# A three-helix minibinder against a Rickettsia acyltransferase: design review

## The tyrosine at the centre of the site

The most distinctive feature of this site is a tyrosine on a target helix, an aromatic ring with a polar tip among mostly aliphatic neighbours. The target is acyl-[acyl-carrier-protein]--UDP-N-acetylglucosamine O-acyltransferase from Rickettsia, and the sequence here may be only one domain of it. The binder is a 72-residue minibinder with three helices.

Target sequence: MSNIPKIDDYYYRFLQSILLKTLEQNKAAETYLLQQDFNSALNEIRNVNEQLEEYSSILSLLKVIKTHFSDKKIYN

Starting binder sequence: LSLAEVDRLKREDPALLRKIIYILESMEEIKKLEKEILKLAEETEGKDDEAAIREIIRLARERRAVMERAAN

Predicted structure:
């Protein structure tokens, strides 16, 4: 199997698309809060985290990266 | 994405690697802010606490700011 160089860019674009969707959900939550619709607001807030949890393996990657580069080279 | 691919990115496209790390760190902060919001909402349930409601709104706006910076 070959790894295409664009796979890395695909991961980045995919992560961006998740954030953009969560941004719209969070804006909806803010609107519901201002309308005093707490149940709808909290549902939208939970929906954001449910979406992030679907990709929990991606989020665990950060812990692995930090452990692998404990000498802080990736930050400078 | 494997450790070998991370090491390759560090050599070949470190700017892309930094962008990926930034998004992942931002996602952790987003989840942390949700915990703070839900904790305060649970503590405020059934109460008419205007200060707590304002704090929940502030936290949601802070969460949005994290999302906006990371999606940039």
């Amino acid at each position: 199997m070959s790894n295409i160089p664009k796979i890395d860019d695909y991961y980045y674009r995919f992560l961006q698309s998740i954030l953009l969707k969560t941004l719209e959900q969070n804006k909806a939550a803010e609107t519901y809060l201002l309308q005093q619709d707490f149940n709808s607001a909290l549902n939208e807030i939970r929906n954001v985290n449910e979406q992030l949890e679907e990709y929990s393996s991606i989020l665990s990657l950060l812990k692995v990266i930090k452990t692998h580069f404990s000498d802080k080279k990736i930050y400078n | 994405l494997s450790l070998a691919e991370v090491d390759r990115l560090k050599r070949e496209d470190p700017a892309l690697l930094r962008k990926i790390i930034y998004i992942l760190e931002s996602m952790e902060e987003i989840k942390k802010l949700e915990k703070e919001i839900l904790k305060l909402a649970e503590e405020t349930e059934g109460k008419d606490d205007e200060a707590a409601i304002r704090e929940i709104i502030r936290l949601a706006r802070e969460r949005r700011a994290v999302m906006e910076r990371a999606a940039n």

The tyrosine is target Tyr12. In the starting design, four residues of binder helix 2 lie against it: Leu16, Lys19, Ile20 and Ile23. Helix 1 runs near target Val64, Ile65, His68 and Phe69, while helix 3 covers target Leu23, Asn26, Glu30 and Leu33. Every structure and every ranking below comes from computation; nothing here has been measured. Each design is compared with the template, the best-ranked version so far.

## The apolar face of helix 2

The first design carries p.Leu1Gln + p.Ile20Ser + p.Leu24Lys, and it ranks far lower than the template, which stays unchanged. In the template, binder Leu1, in the loop before helix 1, touches target Tyr11 and Leu61 and makes a backbone hydrogen bond to Tyr11. Binder Ile20 covers target Tyr12, and binder Leu24 sits against target Ile58, Leu59 and Leu62. With the replacements, the model settles on no reliable pose, so the new contacts cannot be read. A likely reason is that three polar side chains replace apolar ones on a largely apolar surface, though the design cannot say which matters most.

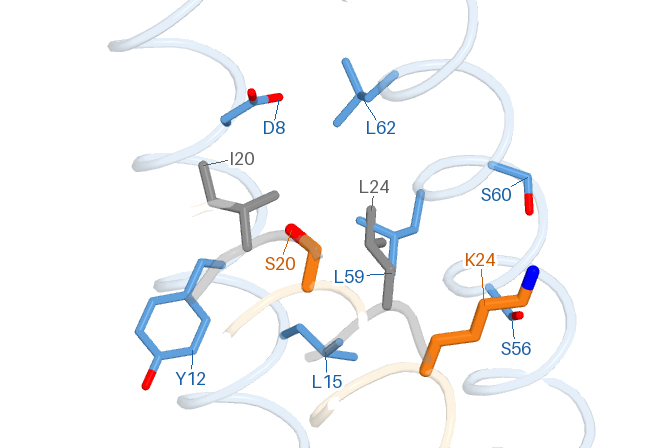
Close-up of p.Leu24Lys and p.Ile20Ser near target Tyr12, Leu15, Ile58-side neighbour Leu59 and Leu62, with the old side chains gray, the new ones orange and the target's residues blue. Throughout, dashed lines are the polar contacts of just the one model drawn; the discussion ignores those that don't recur across predictions.

Next comes p.Glu5Ala + p.Ile23Gln + p.Glu34Leu, which also ranks far lower; the template stands. Binder Glu5, on helix 1, starts close to target Asp8, a like charge. Binder Ile23, on helix 2, fits among target Tyr12, Leu15, Gln16 and Leu19, and binder Glu34, further along that helix, lies against target Ile45 and Asn49. Again no dependable pose emerges. Polar glutamine among mainly apolar neighbours is a plausible cost, but the three replacements are not separated.

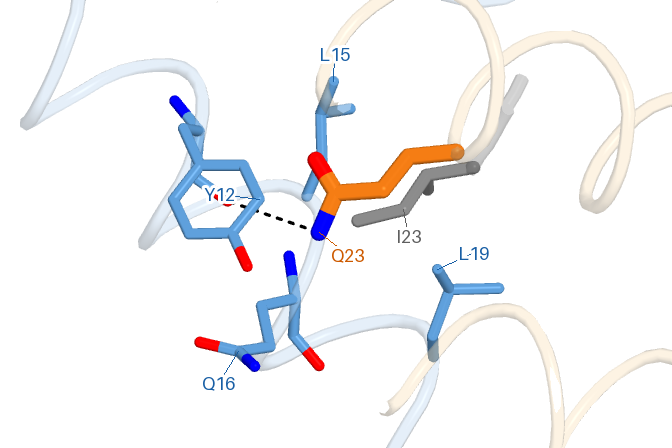
Close-up of p.Ile23Gln with target Tyr12, Leu15, Gln16 and Leu19.

## From the helix 1 edge to Asn26

The design with p.Leu3Asp + p.Lys10Tyr + p.Lys31Leu ranks about level with the template, which is kept. On helix 1, binder Leu3 gives up most of its contact with target Val64 and His68 on becoming aspartate, and residue 10 keeps target Phe69 but loses Ile74. On helix 2, binder Lys31 touches target Leu52 and forms a salt bridge with Glu53; leucine loses the bridge but reaches Leu59 as well as Leu52. The added apolar contact may offset the lost charge pair.

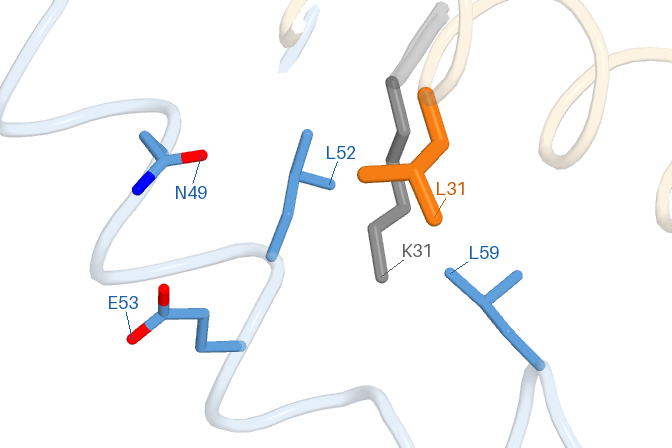
Close-up of p.Lys31Leu with target Leu52, Glu53 and Leu59.

With p.Ile20Val + p.Arg63Met + p.Met67Gln, the design ranks far higher and becomes the new template. Binder Val20 still covers target Tyr12. On helix 3, binder residue 63 moves from target Val48 to Asn26 as arginine becomes methionine. Binder Met67 contacts target Thr22, Leu23, Asn26 and Val48; glutamine there touches Leu19 and Leu23 and forms hydrogen bonds with Thr22, including its backbone, and with Asn26. Matching a polar side chain to these polar groups may help, but the gain belongs to the three replacements together.

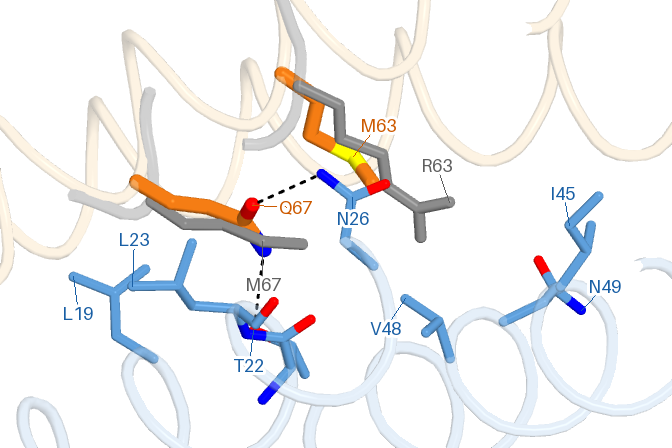
Close-up of p.Met67Gln and p.Arg63Met near target Leu19, Thr22, Leu23, Asn26 and Val48.

## Charged partners around the rim

Built on that template, p.Glu25Asp + p.Ala41Ile + p.Arg64Leu ranks far lower and is not carried forward. On helix 2, the shorter aspartate keeps the salt bridge to target Lys66 but loses contact with target Leu62. Binder Ala41, which makes only slight contact in the template, becomes an isoleucine lying against target Leu33, Phe38 and Leu42. On helix 3, binder Arg64 contacts target Leu23 and Lys27 and pairs with Glu30; leucine still touches Lys27 and Glu30, and adds Asn26, but cannot form the salt bridge. Losing that charge pair probably contributes to the fall.

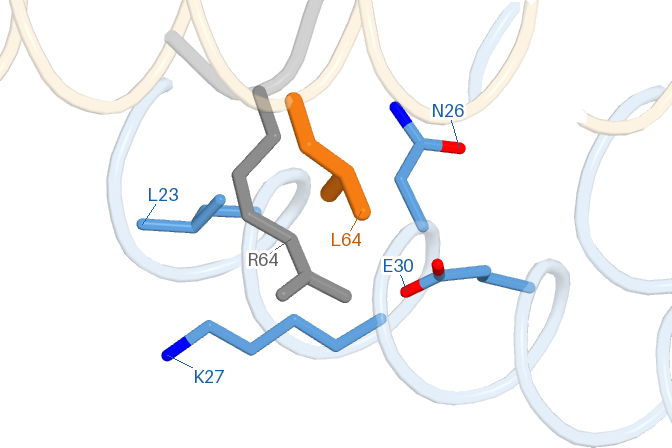
Close-up of p.Arg64Leu with target Leu23, Asn26, Lys27 and Glu30.

For p.Arg8Glu + p.Ile21Phe + p.Glu28Tyr, the design ranks lower, and the template holds. Binder Arg8, on helix 1, has a salt bridge with target Asp8, whereas glutamate finds no lasting partner. On helix 2, phenylalanine at 21 trades target Ile65 for Leu62 while keeping Ile74 and Tyr75, and tyrosine at 28 gains firmer contact with target Leu59 and Lys63. Those added contacts do not rescue the design; reversing the charge beside target Asp8 is the likeliest cost.

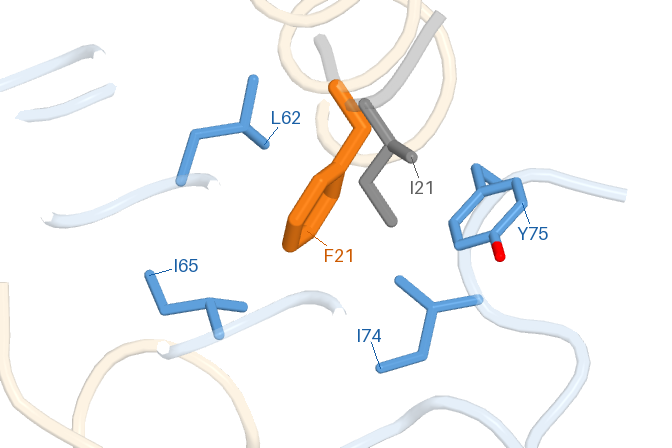
Close-up of p.Ile21Phe with target Leu62, Ile65, Ile74 and Tyr75.

## Helix 3 against Thr22, Asn26 and Glu30

The replacements p.Val20Leu + p.Glu45Leu + p.Gln67Leu leave the design ranking about the same, so the template does not change. Binder residue 20 covers target Tyr12 either way. Binder Glu45, in the loop between helices 2 and 3, touches target Phe38 and Leu42 and pairs with Arg46; leucine drops the pair and touches Leu33 and Phe38. At 67, leucine loses the hydrogen bonds but lies against target Leu19, Thr22, Leu23 and Asn26. Wider apolar contact may make up for the polar contacts lost.

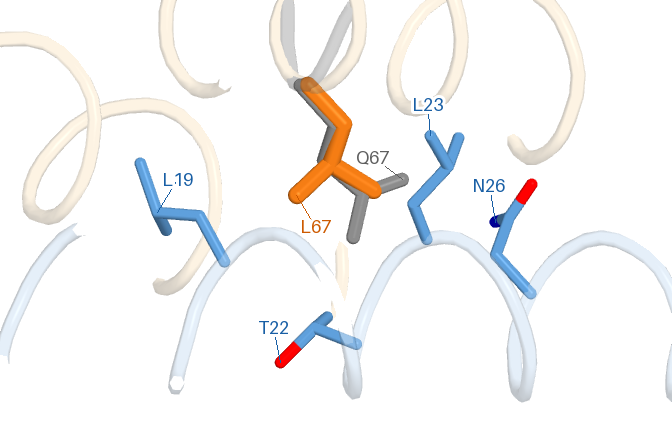
Close-up of p.Gln67Leu with target Leu19, Thr22, Leu23 and Asn26.

Another design combines p.Leu16Ile + p.Ile56Phe + p.Gln67Ile and ranks far lower, leaving the template in place. At the start of helix 2, isoleucine at 16 keeps target Asp8 but loses Tyr12. On helix 3, binder residue 56 touches target Leu33 before and after. Isoleucine at 67 loses the glutamine's hydrogen bonds and touches the same four target residues as the leucine just described. The contacts therefore do not explain so large a drop.

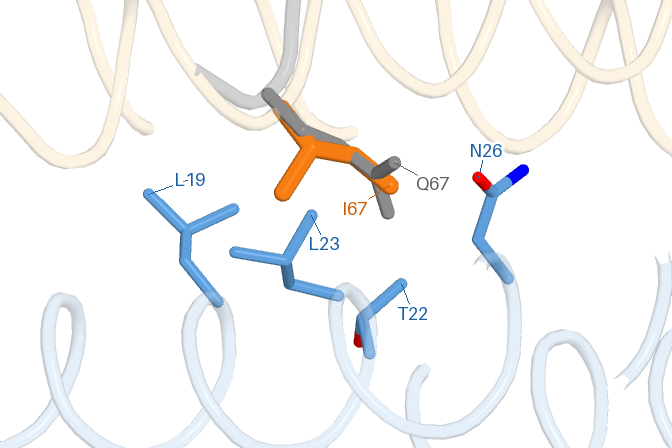
Close-up of p.Gln67Ile with target Leu19, Thr22, Leu23 and Asn26.

Then p.Lys35Arg + p.Arg61Phe + p.Met63Ala is tried, and it ranks far lower; the template remains. Binder Lys35, on helix 2, pairs with target Glu53, but arginine makes only faint contact there. On helix 3, binder Arg61 both touches and pairs with target Glu30, while phenylalanine keeps only the touch. Binder Met63 loses nearly all its contact with target Asn26 on becoming alanine. The loss of two salt bridges is a reasonable explanation, with the smaller side chain at 63 a possible contributor.

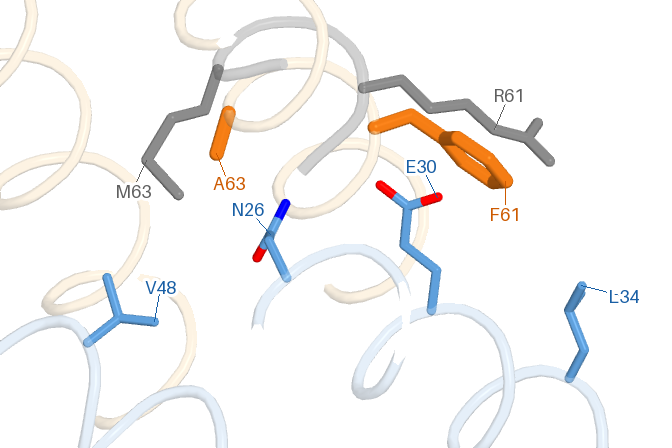
Close-up of p.Arg61Phe and p.Met63Ala with target Asn26 and Glu30.

## Along helix 2 and across to Ala60

A design with p.Leu17Phe + p.Ile23Met + p.Glu42Pro ranks lower, and the template is retained. On helix 2, residue 17 touches target Ile74 in both forms, and methionine at 23 keeps all four of isoleucine's neighbours: target Tyr12, Leu15, Gln16 and Leu19. Binder Glu42 loses its salt bridge with target Arg46, and proline finds no replacement contact. Proline also tends to disrupt a helix, which makes it the most suspect of the three.

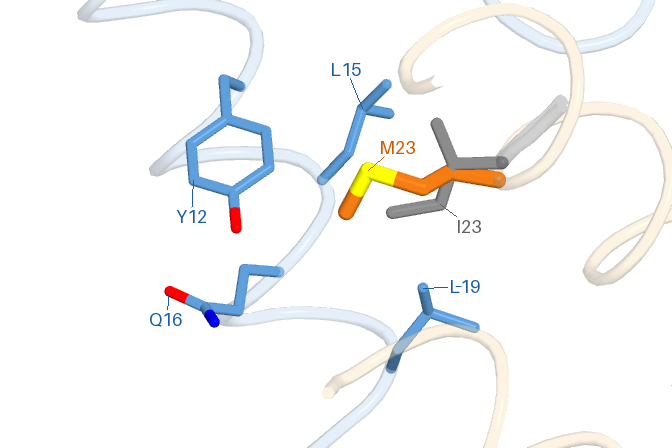
Close-up of p.Ile23Met with target Tyr12, Leu15, Gln16 and Leu19.

Changing p.Lys19Arg + p.Leu24Met + p.Ala60Ser gives a design that ranks about level; the template is unchanged. On helix 2, arginine at 19 still lies against target Tyr12, and methionine at 24 keeps target Leu15, Ile58 and Leu62 while adding Leu61. On helix 3, binder residue 60 keeps its backbone hydrogen bond to target Asn26, and serine's side chain adds another. All three replacements largely preserve the existing contacts, which fits the small effect.

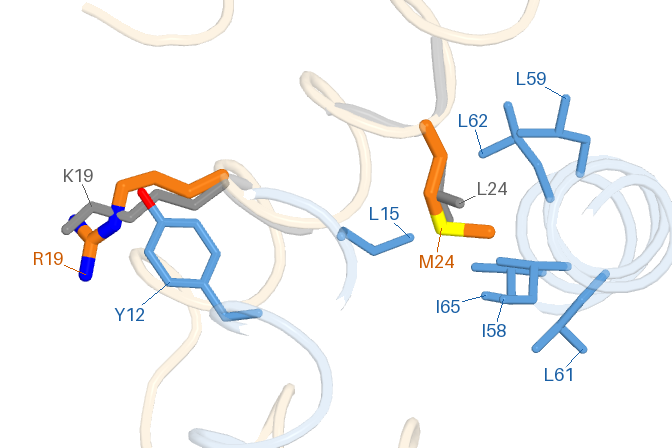
Close-up of p.Leu24Met and p.Lys19Arg near target Tyr12, Leu15, Ile58, Leu61 and Leu62.

When p.Leu16Ile + p.Ile23Met + p.Ala60Met are combined, the design ranks higher and becomes the template. Isoleucine at 16 now touches target Asp9 instead of Asp8 and Tyr12, and methionine at 23 again keeps its four neighbours. Binder residue 60 retains its backbone hydrogen bond to target Asn26, while the methionine side chain reaches target Ala29, Glu30, Leu33 and Ile45. That longer apolar side chain may account for part of the gain, though no design isolates it. Binder Glu5 also picks up a hydrogen bond to target Tyr11.

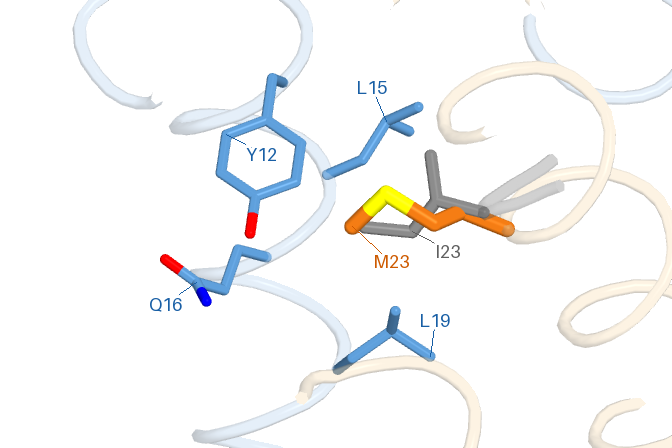
Close-up of p.Ile23Met with target Tyr12, Leu15, Gln16 and Leu19.

## Glu53, Asn49 and the N-terminal loop

From this template, p.Lys31Glu + p.Glu34Lys + p.Gln67Lys ranks far lower and is set aside. Glutamate at 31 loses the salt bridge to target Glu53, although it touches target Leu52, Tyr55 and Leu59. Lysine at 34 keeps target Val48 and Asn49, gains Thr22 and forms new hydrogen bonds, including one to the Val48 backbone. Lysine at 67 loses glutamine's hydrogen bonds to target Thr22 and Asn26. Placing a negative charge at 31, near target Glu53, is a likely penalty.

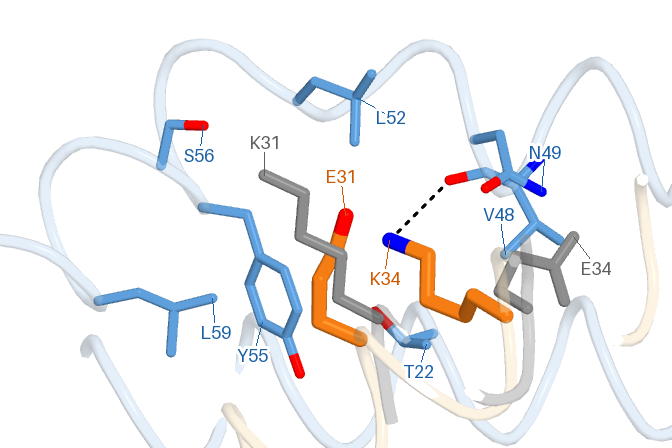
Close-up of p.Glu34Lys and p.Lys31Glu with target Thr22, Val48, Asn49, Leu52, Tyr55 and Leu59.

The combination p.Leu1Phe + p.Lys10Met + p.Ala41Glu ranks far lower, so the template stays. Phenylalanine at 1 touches target Tyr11 and Leu61, just as leucine does. Methionine at 10 exchanges target Phe69 for Lys73 and Ile74, removing a like charge near Lys73. Glutamate at 41 lies against target Leu42, where alanine makes only slight contact. Hydrogen bonds from binder Glu5 to target Tyr11 and from binder Asp7 to target His68 also disappear. These changes do not clearly account for the size of the fall.

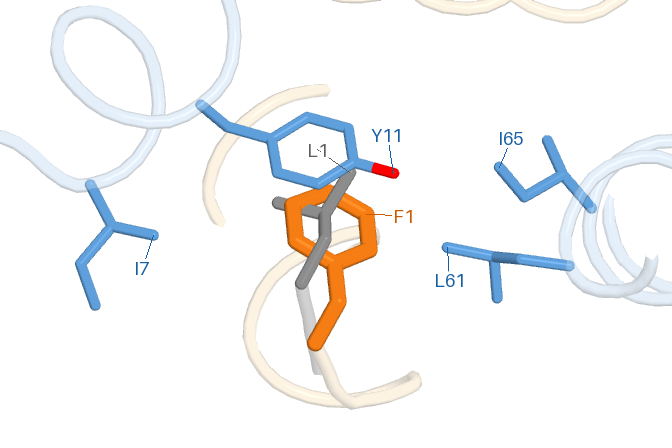
Close-up of p.Leu1Phe with target Tyr11 and Leu61.

## The far end of helix 2 and the Lys66 edge

With p.Met23Asp + p.Glu28Phe + p.Glu34Trp, the design ranks lower and the template is kept. Aspartate at 23 loses target Tyr12, keeps Leu15 and Leu19, and gains a hydrogen bond to Gln16. Phenylalanine at 28 has only weak contact with target Leu59, having lost Leu62. Tryptophan at 34 spreads over target Asn26, Ile45, Val48, Asn49 and Leu52. More contact at 34 does not lift the design; a charged group among the apolar neighbours of 23 may be part of the reason.

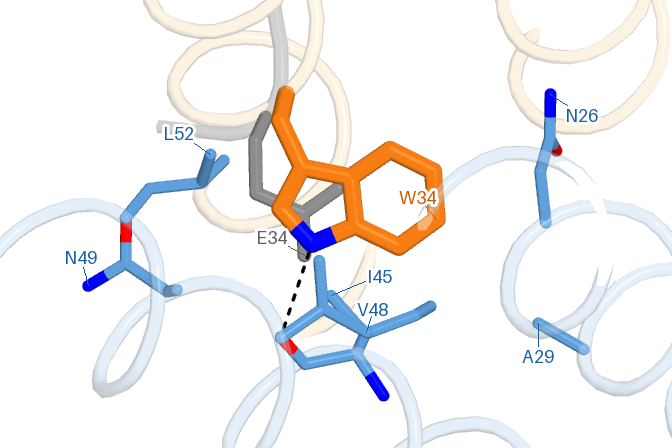
Close-up of p.Glu34Trp with target Asn26, Ile45, Val48, Asn49 and Leu52.

The design bearing p.Glu5Ile + p.Leu24Phe + p.Glu25Phe ranks about the same, and the template is not replaced. Isoleucine at 5 still touches target Tyr11 but loses the hydrogen bond. Phenylalanine at 24 keeps target Leu62 and exchanges Leu15 and Ile58 for Leu59 and Lys63. At 25, phenylalanine touches target Lys66 but gives up the salt bridge and the contact with Leu62. New apolar contacts may roughly balance the polar ones lost.

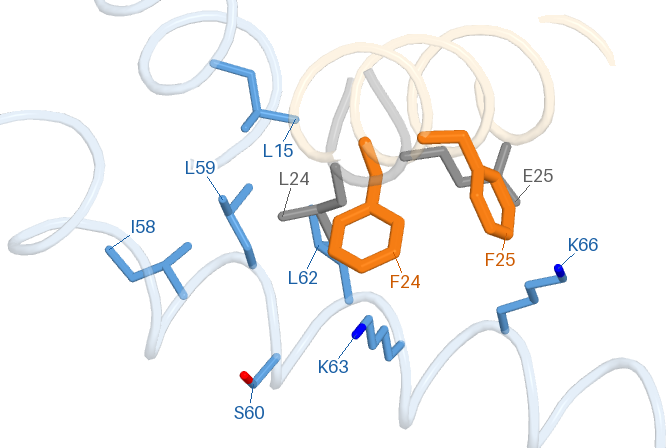
Close-up of p.Leu24Phe and p.Glu25Phe near target Leu15, Ile58, Leu59, Leu62, Lys63 and Lys66.

## The best-ranked design

The overall best is the design that introduced p.Leu16Ile + p.Ile23Met + p.Ala60Met on top of p.Ile20Val + p.Arg63Met + p.Met67Gln. It ranks far higher than the starting design, and its predicted interface is well defined.

Best-ranked binder sequence: LSLAEVDRLKREDPAILRKVIYMLESMEEIKKLEKEILKLAEETEGKDDEAAIREIIRLMREMRAVQERAAN

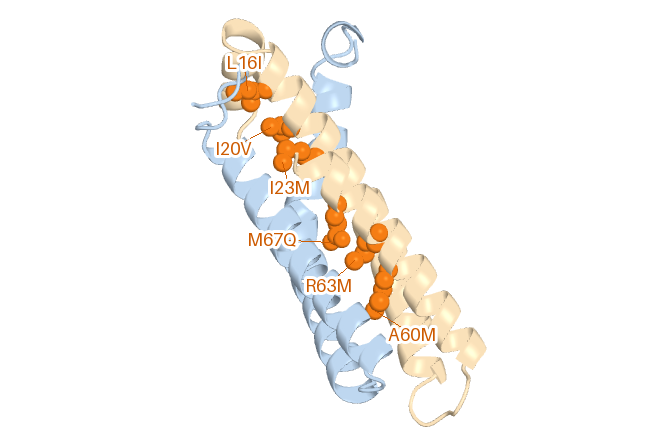
The whole final complex, with the target pale blue, the binder pale orange and the side chains that differ from the start shown as orange spheres.

## What this target wants from a binder

The predictions favor an apolar stripe on helix 2. Position 20 accepts isoleucine, valine or leucine against target Tyr12, and position 23 suits isoleucine or methionine. Position 24 tolerates leucine, methionine or phenylalanine. Polar or charged replacements at these three positions appear only in designs that rank lower, always alongside other changes.

On helix 3, methionine at 60 and 63 and glutamine at 67 belong to the designs that rank higher. Leucine at 67 holds level, whereas isoleucine and lysine there occur in designs that fall far.

Around the rim, the predictions favor side chains whose charge opposes the target's: arginine at 61 and 64 for target Glu30, lysine at 35 for Glu53, and arginine at 8 for the aspartates at 8 and 9. At 31, lysine or leucine is acceptable, but glutamate is best avoided. The salt bridges from 25 and 45 look less essential, since designs that replace them with apolar side chains can hold level.

It also seems wise to avoid proline at 42, to keep alanine at 41 and to leave glutamate at 34, where leucine, lysine and tryptophan all come in lower-ranked designs. Because replacements were always made in threes, each of these preferences is a lead to test singly, not a settled rule.